The binder covers a patch of loops, helical residues and a little strand on a redoxin domain-containing protein from Mucilaginibacter. This surface is rich in tyrosines, mixed with aliphatic side chains and several lysines.

Target sequence: MMKKLILFFCLIIAAGCSQAQEPTAIPPYKILKTDSTWATPANLKHRRTLLIYFSPDCPHCQHLTNEMKKVMKQFGDTQILMITWSNNYDIRAIKAFVKDYGLAKYPNITIGTEGYTYLVQKYFKIETTPYIAVYDSKSQLVQSFRKAPDIDDIVKAVKAADSKKS

The starting design is a 67-residue helical minibinder: MSKEEIEETIKKLEEVRQKLENVTDFLLELAEKLENDGEMVAKIFEALAKVADAIIAVNQMIQKLKQ

Predicted structure:
Amino acid sequence: MMKKLILFFCLIIAAGCSQAQEPTAIPPYKILKTDSTWATPANLKHRRTLLIYFSPDCPHCQHLTNEMKKVMKQFGDTQILMITWSNNYDIRAIKAFVKDYGLAKYPNITIGTEGYTYLVQKYFKIETTPYIAVYDSKSQLVQSFRKAPDIDDIVKAVKAADSKKS
Amino acid sequence: MSKEEIEETIKKLEEVRQKLENVTDFLLELAEKLENDGEMVAKIFEALAKVADAIIAVNQMIQKLKQ
């Protein structure tokens, strides 16, 4: 009788551990930037990371970019990583996007294309843009969004990163 | 190289690129299956990074031959 009761409690504990469904690690991205240089996770500092998978012609991505600019100071020292895809690593659309939205003045933004690799798109299983993931300074996932949320939700997630005691 | 040899070489490089993309798909599936083994996931991520470098290099070879 006691062995059956212990087995029942063990099954309850195991069932509770299965709820994490989103990928939690920063993927091993390799992106070509607008200056024709490469960026990988080796370039990340030990700081919060806001990862955005976007497309330059996506209206929700365009709106999100404008909203981000309005609140850029609230992100503090957060690294913003903007990743897209393109045929043959063509960077012309990304250059136009950077110019049209005035992104070059934000030193905390890294923006580029993963070209034909599709590694990041496949890793997150992205079906629509934007996809957003917030990581704390230890590169642990805080929150992700599969649809563009209100910008205040992103700011809240970024501010919640590292709020826990180390 | 003749024009015909260049075109044949590009076609073969495109086939190599497709095979490297298939390796990426498999490694991502393996990382998901082994998600609770942090050491193995780290090795898979190392492999994924190297496959991405190979795809990039193959694309550069194709673009150079098209010029």
């Amino acid at each position: 009788m006691m062995k059956k009761l212990i087995l029942f409690f063990c099954l309850i504990i195991a069932a509770g551990c299965s709820q994490a469904q989103e990928p939690t690690a920063i993927p091993p991205y390799k992106i070509l930037k607008t200056d024709s240089t490469w960026a990988t996770p080796a370039n990340l500092k030990h700081r919060r990371t806001l990862l955005i998978y976007f497309s330059p012609d996506c209206p929700h991505c365009q709106h999100l970019t404008n909203e981000m600019k309005k609140v850029m100071k609230q992100f503090g020292d957060t690294q913003i990583l903007m990743i897209t895809w393109s045929n043959n690593y063509d960077i012309r659309a990304i250059k136009a996007f950077v110019k049209d939205y005035g992104l070059a003045k934000y030193p905390n933004i890294t923006i580029g294309t993963e070209g034909y690799t599709y590694l990041v798109q496949k890793y997150f299983k992205i079906e629509t843009t934007p996809y957003i993931a917030v990581y704390d300074s230890k590169s642990q996932l805080v929150q992700s969004f599969r649809k563009a949320p209100d910008i205040d939700d992103i700011v809240k997630a970024v501010k919640a990163a590292d709020s826990k005691k180390s | 190289m003749s024009k015909e040899e260049i075109e044949e070489t590009i076609k073969k490089l495109e086939e190599v690129r497709q095979k490297l993309e298939n390796v990426t798909d498999f490694l991502l599936e393996l990382a998901e299956k082994l998600e609770n083994d942090g050491e193995m996931v780290a090795k898979i991520f190392e492999a994924l990074a190297k496959v991405a470098d190979a795809i990039i290099a193959v694309n550069q070879m194709i673009q150079k031959l098209k010029q």

All structures and binding outcomes here are computed, not measured. Each trial makes one change to the baseline, the best design so far. Residues introduced by "target" belong to the target, and all others to the binder.

## Trial 1: L28G

Q: L28, on helix 1, rests against target L119, K122 and Y123. Would discarding L28G mean missing a better binder?

A: No, predicted binding declines sharply. No reliable bound arrangement emerges, probably because glycine removes the nonpolar bulk that covers this patch.

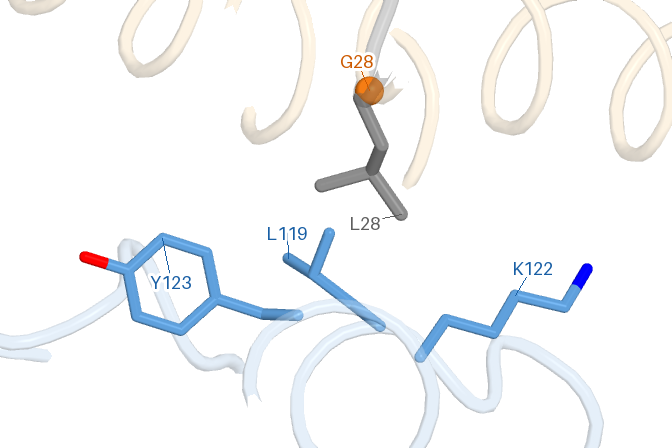
L28G is overlaid on the earlier design's pose, with the old side chain gray, the new residue orange, and target L119, K122 and Y123 blue. Each close-up shows one of several predicted models, with close polar atoms joined by dashes; only those that persist from model to model count as bonds in the text.

## Trial 2: N59D

Q: N59, on helix 2, lies against target Y116. Is binding increased, decreased or unchanged with N59D?

A: Essentially unchanged in the prediction, so the baseline stays. Aspartate only grazes target Y89 and Y116, and L28 loses contact with target L119, apparently at little cost.

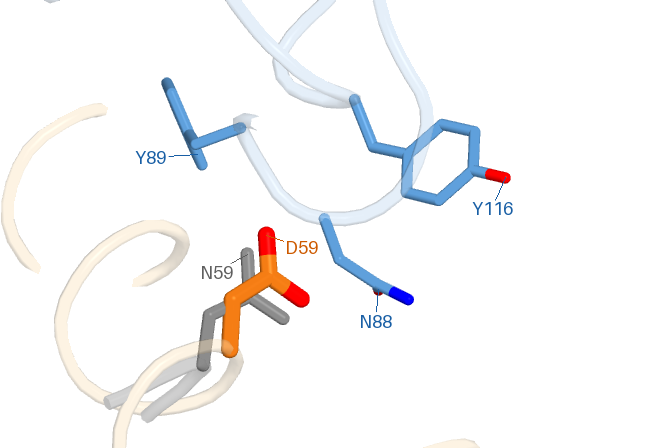
N59D is shown with target N88, Y89 and Y116.

## Trial 3: L28H

Q: Which direction does binding move with L28H, which replaces the leucine touching target L119, K122 and Y123?

A: Steeply downward, as modelled. The binder cannot be placed with confidence. Histidine's small, polar ring may be a poor match for this largely nonpolar spot.

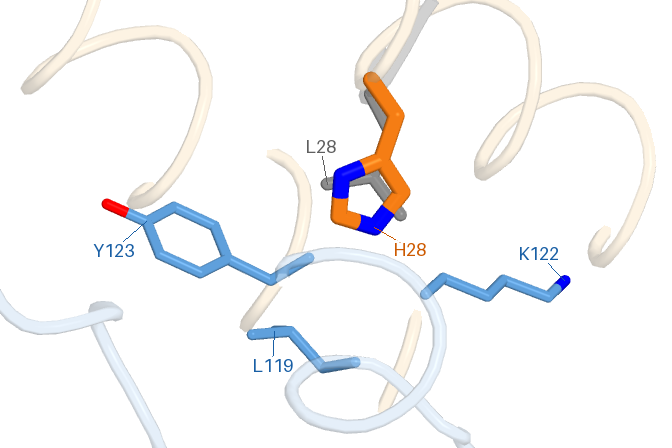
L28H appears beside target L119, K122 and Y123.

## Trial 4: E32Q

Q: E32, on helix 1, forms a salt bridge with target K125. If we make E32Q, do we lose affinity?

A: No, predicted affinity is about the same, and the baseline keeps E32. Glutamine hydrogen-bonds to the same lysine, suggesting that a neutral partner suffices.

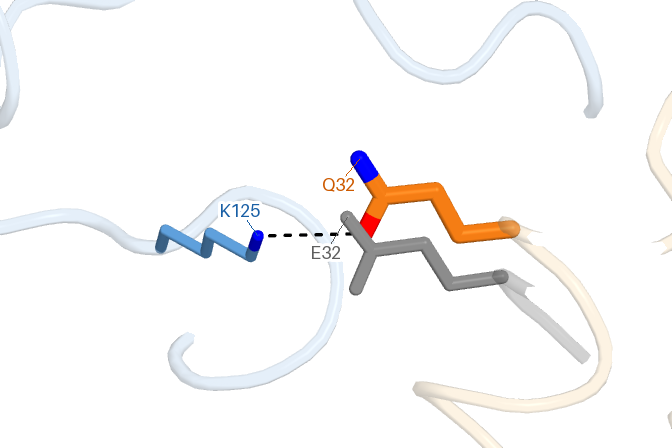
E32Q is shown with target K125.

## Trial 5: F45N

Q: F45, on helix 2, contacts target A25, P28 and Y123. What is the predicted binding consequence of F45N?

A: Decline. Asparagine keeps only the contact with target P28, so the loss likely reflects reduced nonpolar coverage.

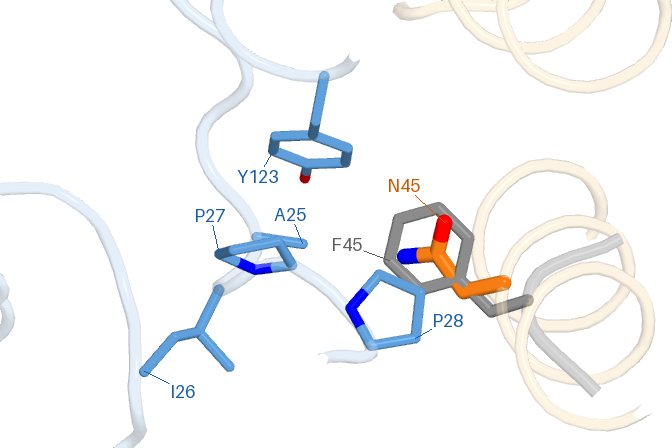
F45N appears with target A25, I26, P27, P28 and Y123.

## Trial 6: N36E

Q: N36 sits in a loop without lasting target contact. For binding, is N36E an upgrade or a downgrade?

A: Neither; it is a predicted sideways move and is not kept. Glutamate also finds no steady partner, which probably explains the indifference.

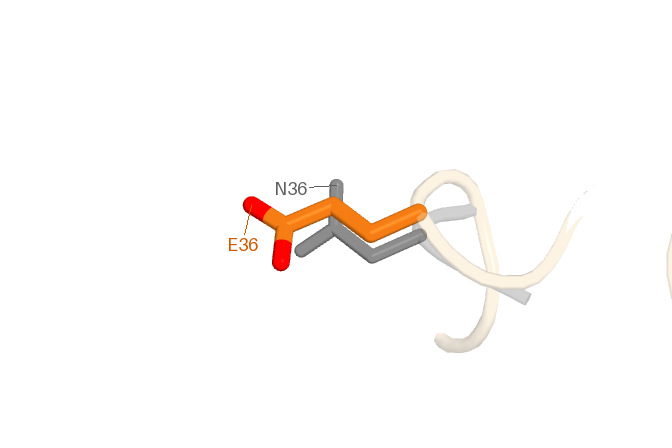
N36E is shown with no target residue near enough to draw.

## Trial 7: E21Q

Q: E21, on helix 1, just brushes target Y116 and K122. Would dropping E21Q mean missing a better binder?

A: Yes, it is predicted to bind better, and E21Q joins the baseline. Glutamine hydrogen-bonds to the backbone of target Y116 and leans on target Y118. Its amide can donate a hydrogen bond, unlike a carboxylate, and is easier to shield from water, which may explain the gain.

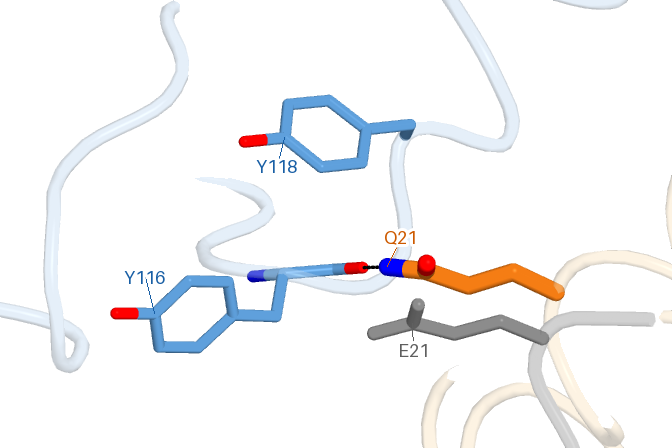
E21Q appears beside target Y116 and Y118.

## Trial 8: D53E

Q: D53, on helix 2, makes a salt bridge with target K30. Does D53E leave binding increased, decreased or unchanged?

A: Computed binding is about unchanged, so D53 stays. The longer glutamate keeps the bridge and also lies along the lysine, an extra contact that seems to add little.

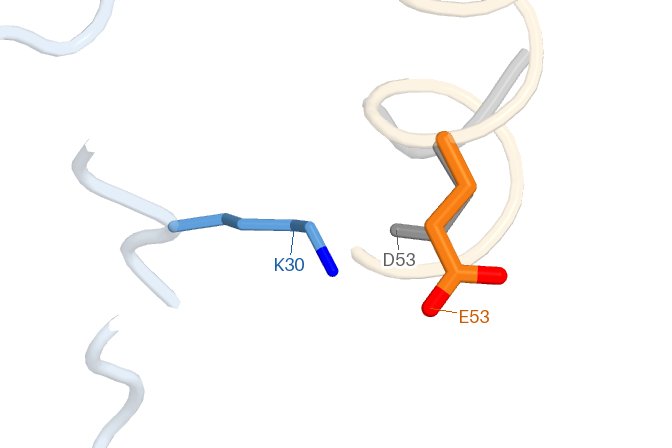
D53E is shown with target K30.

## Trial 9: A49V

Q: A49, on helix 2, has no consistent target contact. Which way does binding move with A49V?

A: Downward, by prediction. Valine scarcely reaches target P28. Branching next to the backbone suits helices poorly, and this short side chain may gain too little contact to compensate.

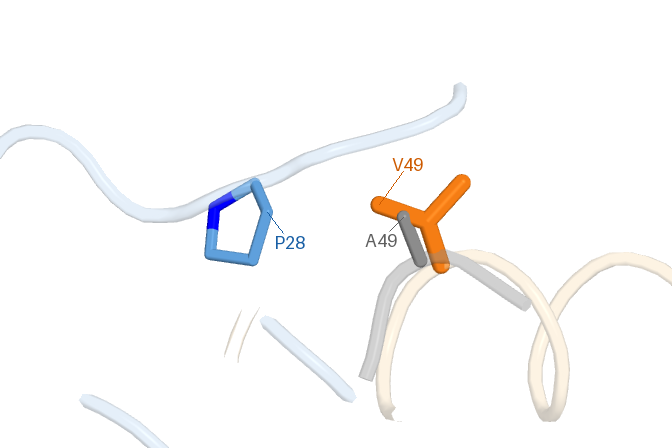
A49V appears near target P28.

## Trial 10: A49Y

Q: If we make A49Y, replacing that same alanine with no steady partner, do we lose affinity?

A: No, we gain predicted affinity, and A49Y enters the baseline. Tyrosine settles against target P28 and Y29 and hydrogen-bonds to the latter's backbone. Its long ring and polar tip plausibly let it engage a loop beyond alanine's reach. Elsewhere, T24 picks up target K122 and I56 picks up target T117, while F45 releases target A25 and L48 releases target P28.

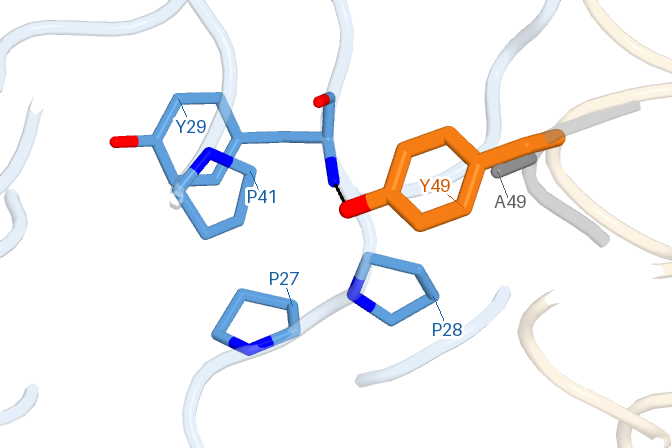
A49Y is shown with target P27, P28, Y29 and P41.

## Trial 11: V51T

Q: V51, on helix 2, makes no sustained contact with the target. Is V51T an upgrade or a downgrade for binding?

A: A large predicted downgrade. Threonine makes no such contact either, yet Q21 loses target Y118 and Y49 no longer packs against target Y29. The effect looks indirect: a hydroxyl replacing a methyl may disturb the binder's own packing.

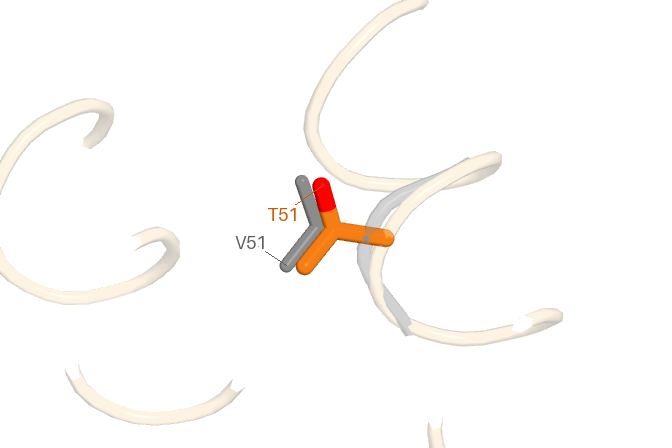
V51T is shown with no target residue within drawing range.

## Trial 12: A31L

Q: A31, on helix 1, lacks a regular target partner. What verdict describes the expected binding consequence of A31L?

A: Decline. Leucine reaches target Y123, and F45, L48 and Y49 gain contacts with target A25, P28 and P41, respectively. However, T24 loses target K122, and Y49 loses both its packing and its hydrogen bond with target Y29. The added bulk may shift the binder away from more valuable interactions.

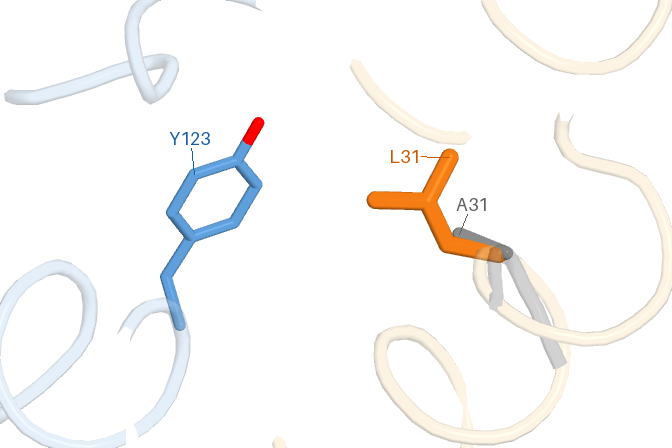
A31L appears beside target Y123.

## Trial 13: T24D

Q: T24, on helix 1, sits against target K122. Would leaving out T24D cost us a better binder?

A: No, computed binding falls steeply, and no convincing complex results. Despite the nearby lysine, this position may be too enclosed for a carboxylate, which is costly to strip of water.

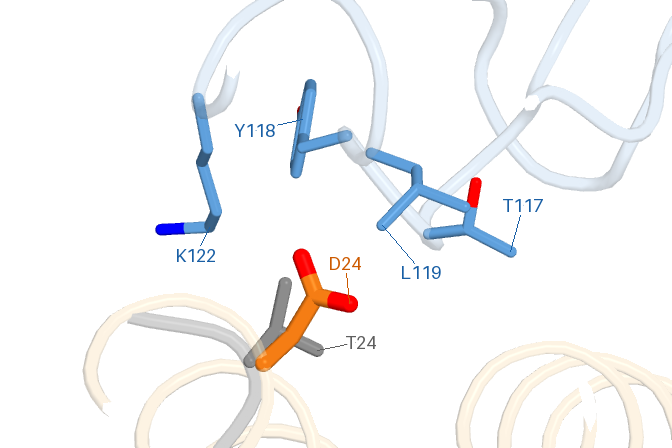
T24D is overlaid on the earlier design's pose, with target T117, Y118, L119 and K122.

## Trial 14: D25G

Q: D25, on helix 1, lies against target K122 and forms a salt bridge with it. Is binding increased, decreased or unchanged with D25G?

A: Roughly unchanged, as modelled, and the baseline retains D25. Glycine loses the bridge and hardly meets the lysine. The charge pair may be worth little because water competes for both partners.

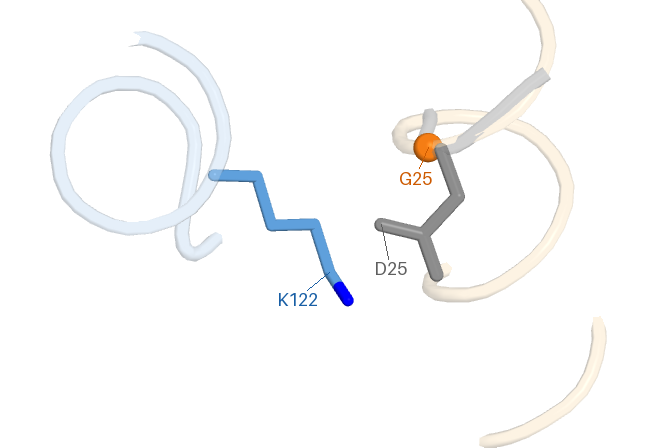
D25G is shown with target K122.

## Trial 15: L28V

Q: In the current baseline, L28 touches target K122 and Y123. Which direction does binding move with L28V?

A: Far downward in the prediction. Valine touches the same residues, but Y49 loses its packing with target Y29 and I56 loses target T117, while F45 regains target A25 and L48 regains target P28. The local contacts do not explain the drop; perhaps the shorter side chain forces the binder to settle differently.

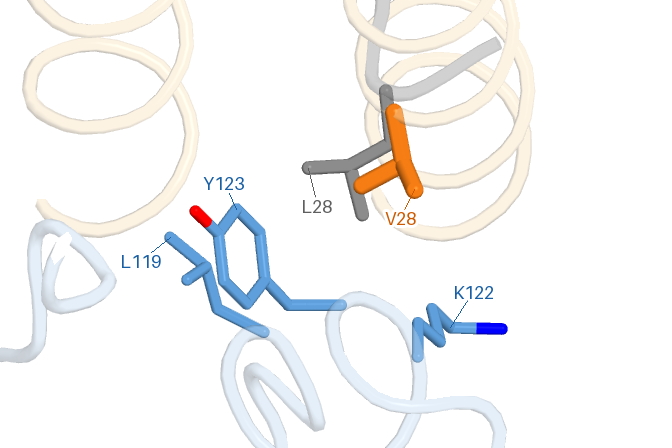
L28V appears with target L119, K122 and Y123.

## Trial 16: I55L

Q: I55, on helix 2, rests on target Y116 and T117. If we make I55L, do we lose affinity?

A: Yes, predicted affinity falls sharply. Leucine keeps only target T117, and I56 loses its own contact with that threonine. Since leucine and isoleucine are isomers, shape is the likely cause.

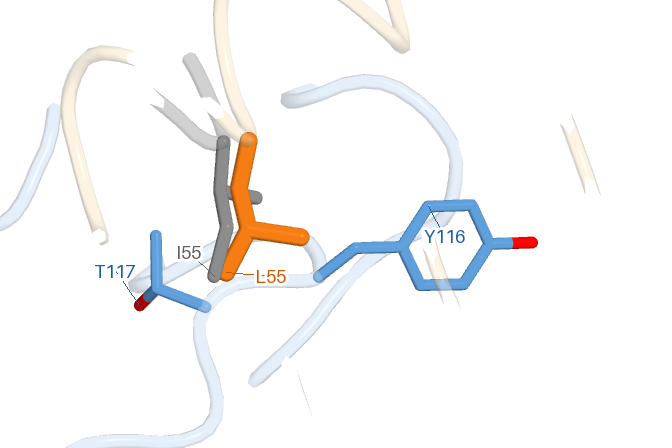
I55L is shown with target Y116 and T117.

## Trial 17: I55H

Q: I55H replaces the same isoleucine over target Y116 and T117. What is its predicted binding consequence?

A: Decline, and a large one. Histidine touches both residues, Q21 trades target Y118 for packing and a backbone hydrogen bond with target T117, and L48 regains target P28. Meanwhile, T24 loses target K122 and Y49 loses its hydrogen bond to target Y29. A flat, polar ring probably seats the helices less well than isoleucine.

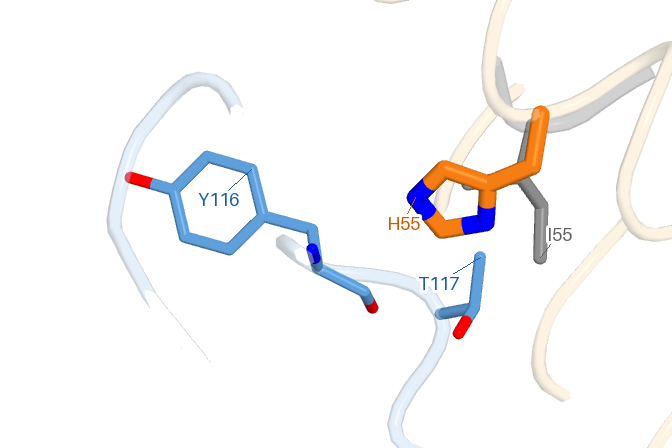
I55H appears beside target Y116 and T117.

## Trial 18: T24W

Q: T24 contacts target K122. For binding, is T24W an upgrade or a downgrade?

A: A severe predicted downgrade, with no dependable placement of the binder. Tryptophan is probably too large. Together with T24D, this suggests a snug site suited to a small, uncharged residue.

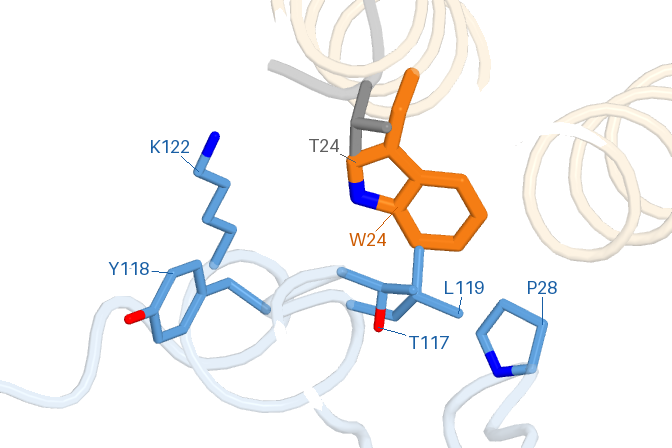
T24W is shown with target P28, T117, Y118, L119 and K122.

## Trial 19: L28Y

Q: L28 lies against target K122 and Y123. Would dropping L28Y mean missing a better binder?

A: Yes, it is expected to bind better, and L28Y joins the baseline. Tyrosine keeps both contacts, adds target P28 and L119, and hydrogen-bonds to the backbone of target L119. Y49 now touches that leucine too. Tyrosine likely succeeds by combining a broad nonpolar face with a far-reaching hydroxyl, which glycine, histidine and valine cannot do.

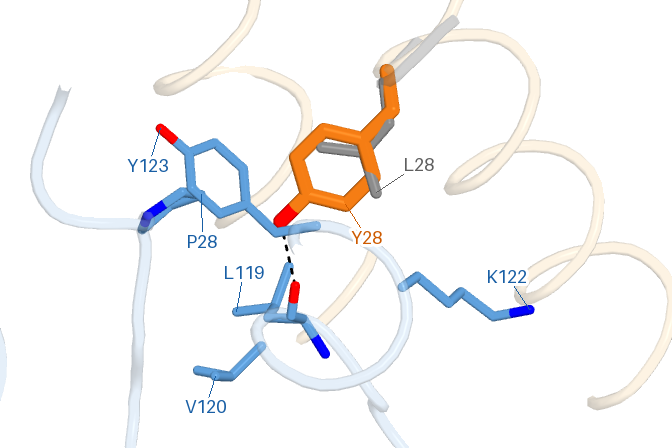
L28Y appears with target P28, L119, V120, K122 and Y123.

## The final design

The best design overall is E21Q/L28Y/A49Y, predicted to bind far better than the start, with a confidently modelled interface.

Final sequence: MSKEEIEETIKKLEEVRQKLQNVTDFLYELAEKLENDGEMVAKIFEALYKVADAIIAVNQMIQKLKQ

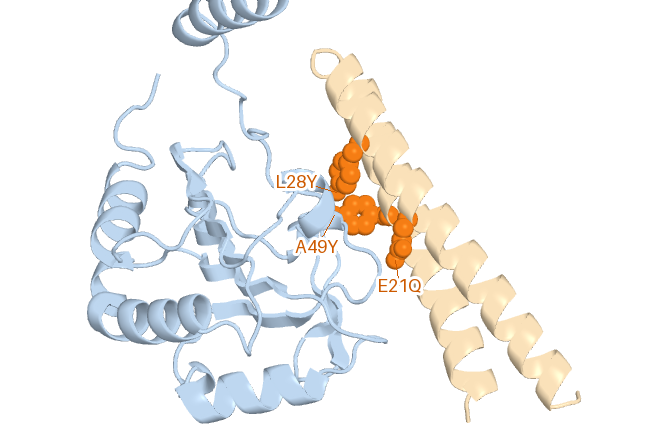
The whole final complex shows the target in pale blue, the binder in pale orange, and side chains that differ from the start as orange spheres.

## What this target wants

The predictions favor side chains that both pack against the target and hydrogen-bond to its backbone: Q21 at target Y116 and Y118, Y28 around target L119, and Y49 at target P28 and Y29. Around these, they favor small, uncharged T24, aromatic F45 and the particular shape of I55. L48, A52 and I56 add nonpolar contact, though no trial tests them. The polar positions 25, 32, 53 and 59 and loop position 36 each tolerate the one change tried.

The predictions argue against glycine, valine or histidine at 28, negative charge or great bulk at 24, and a small polar residue at 45. They also disfavor valine at 49, leucine at 31, and leucine or histidine at 55. Position 51 appears best kept nonpolar, even without steady target contact.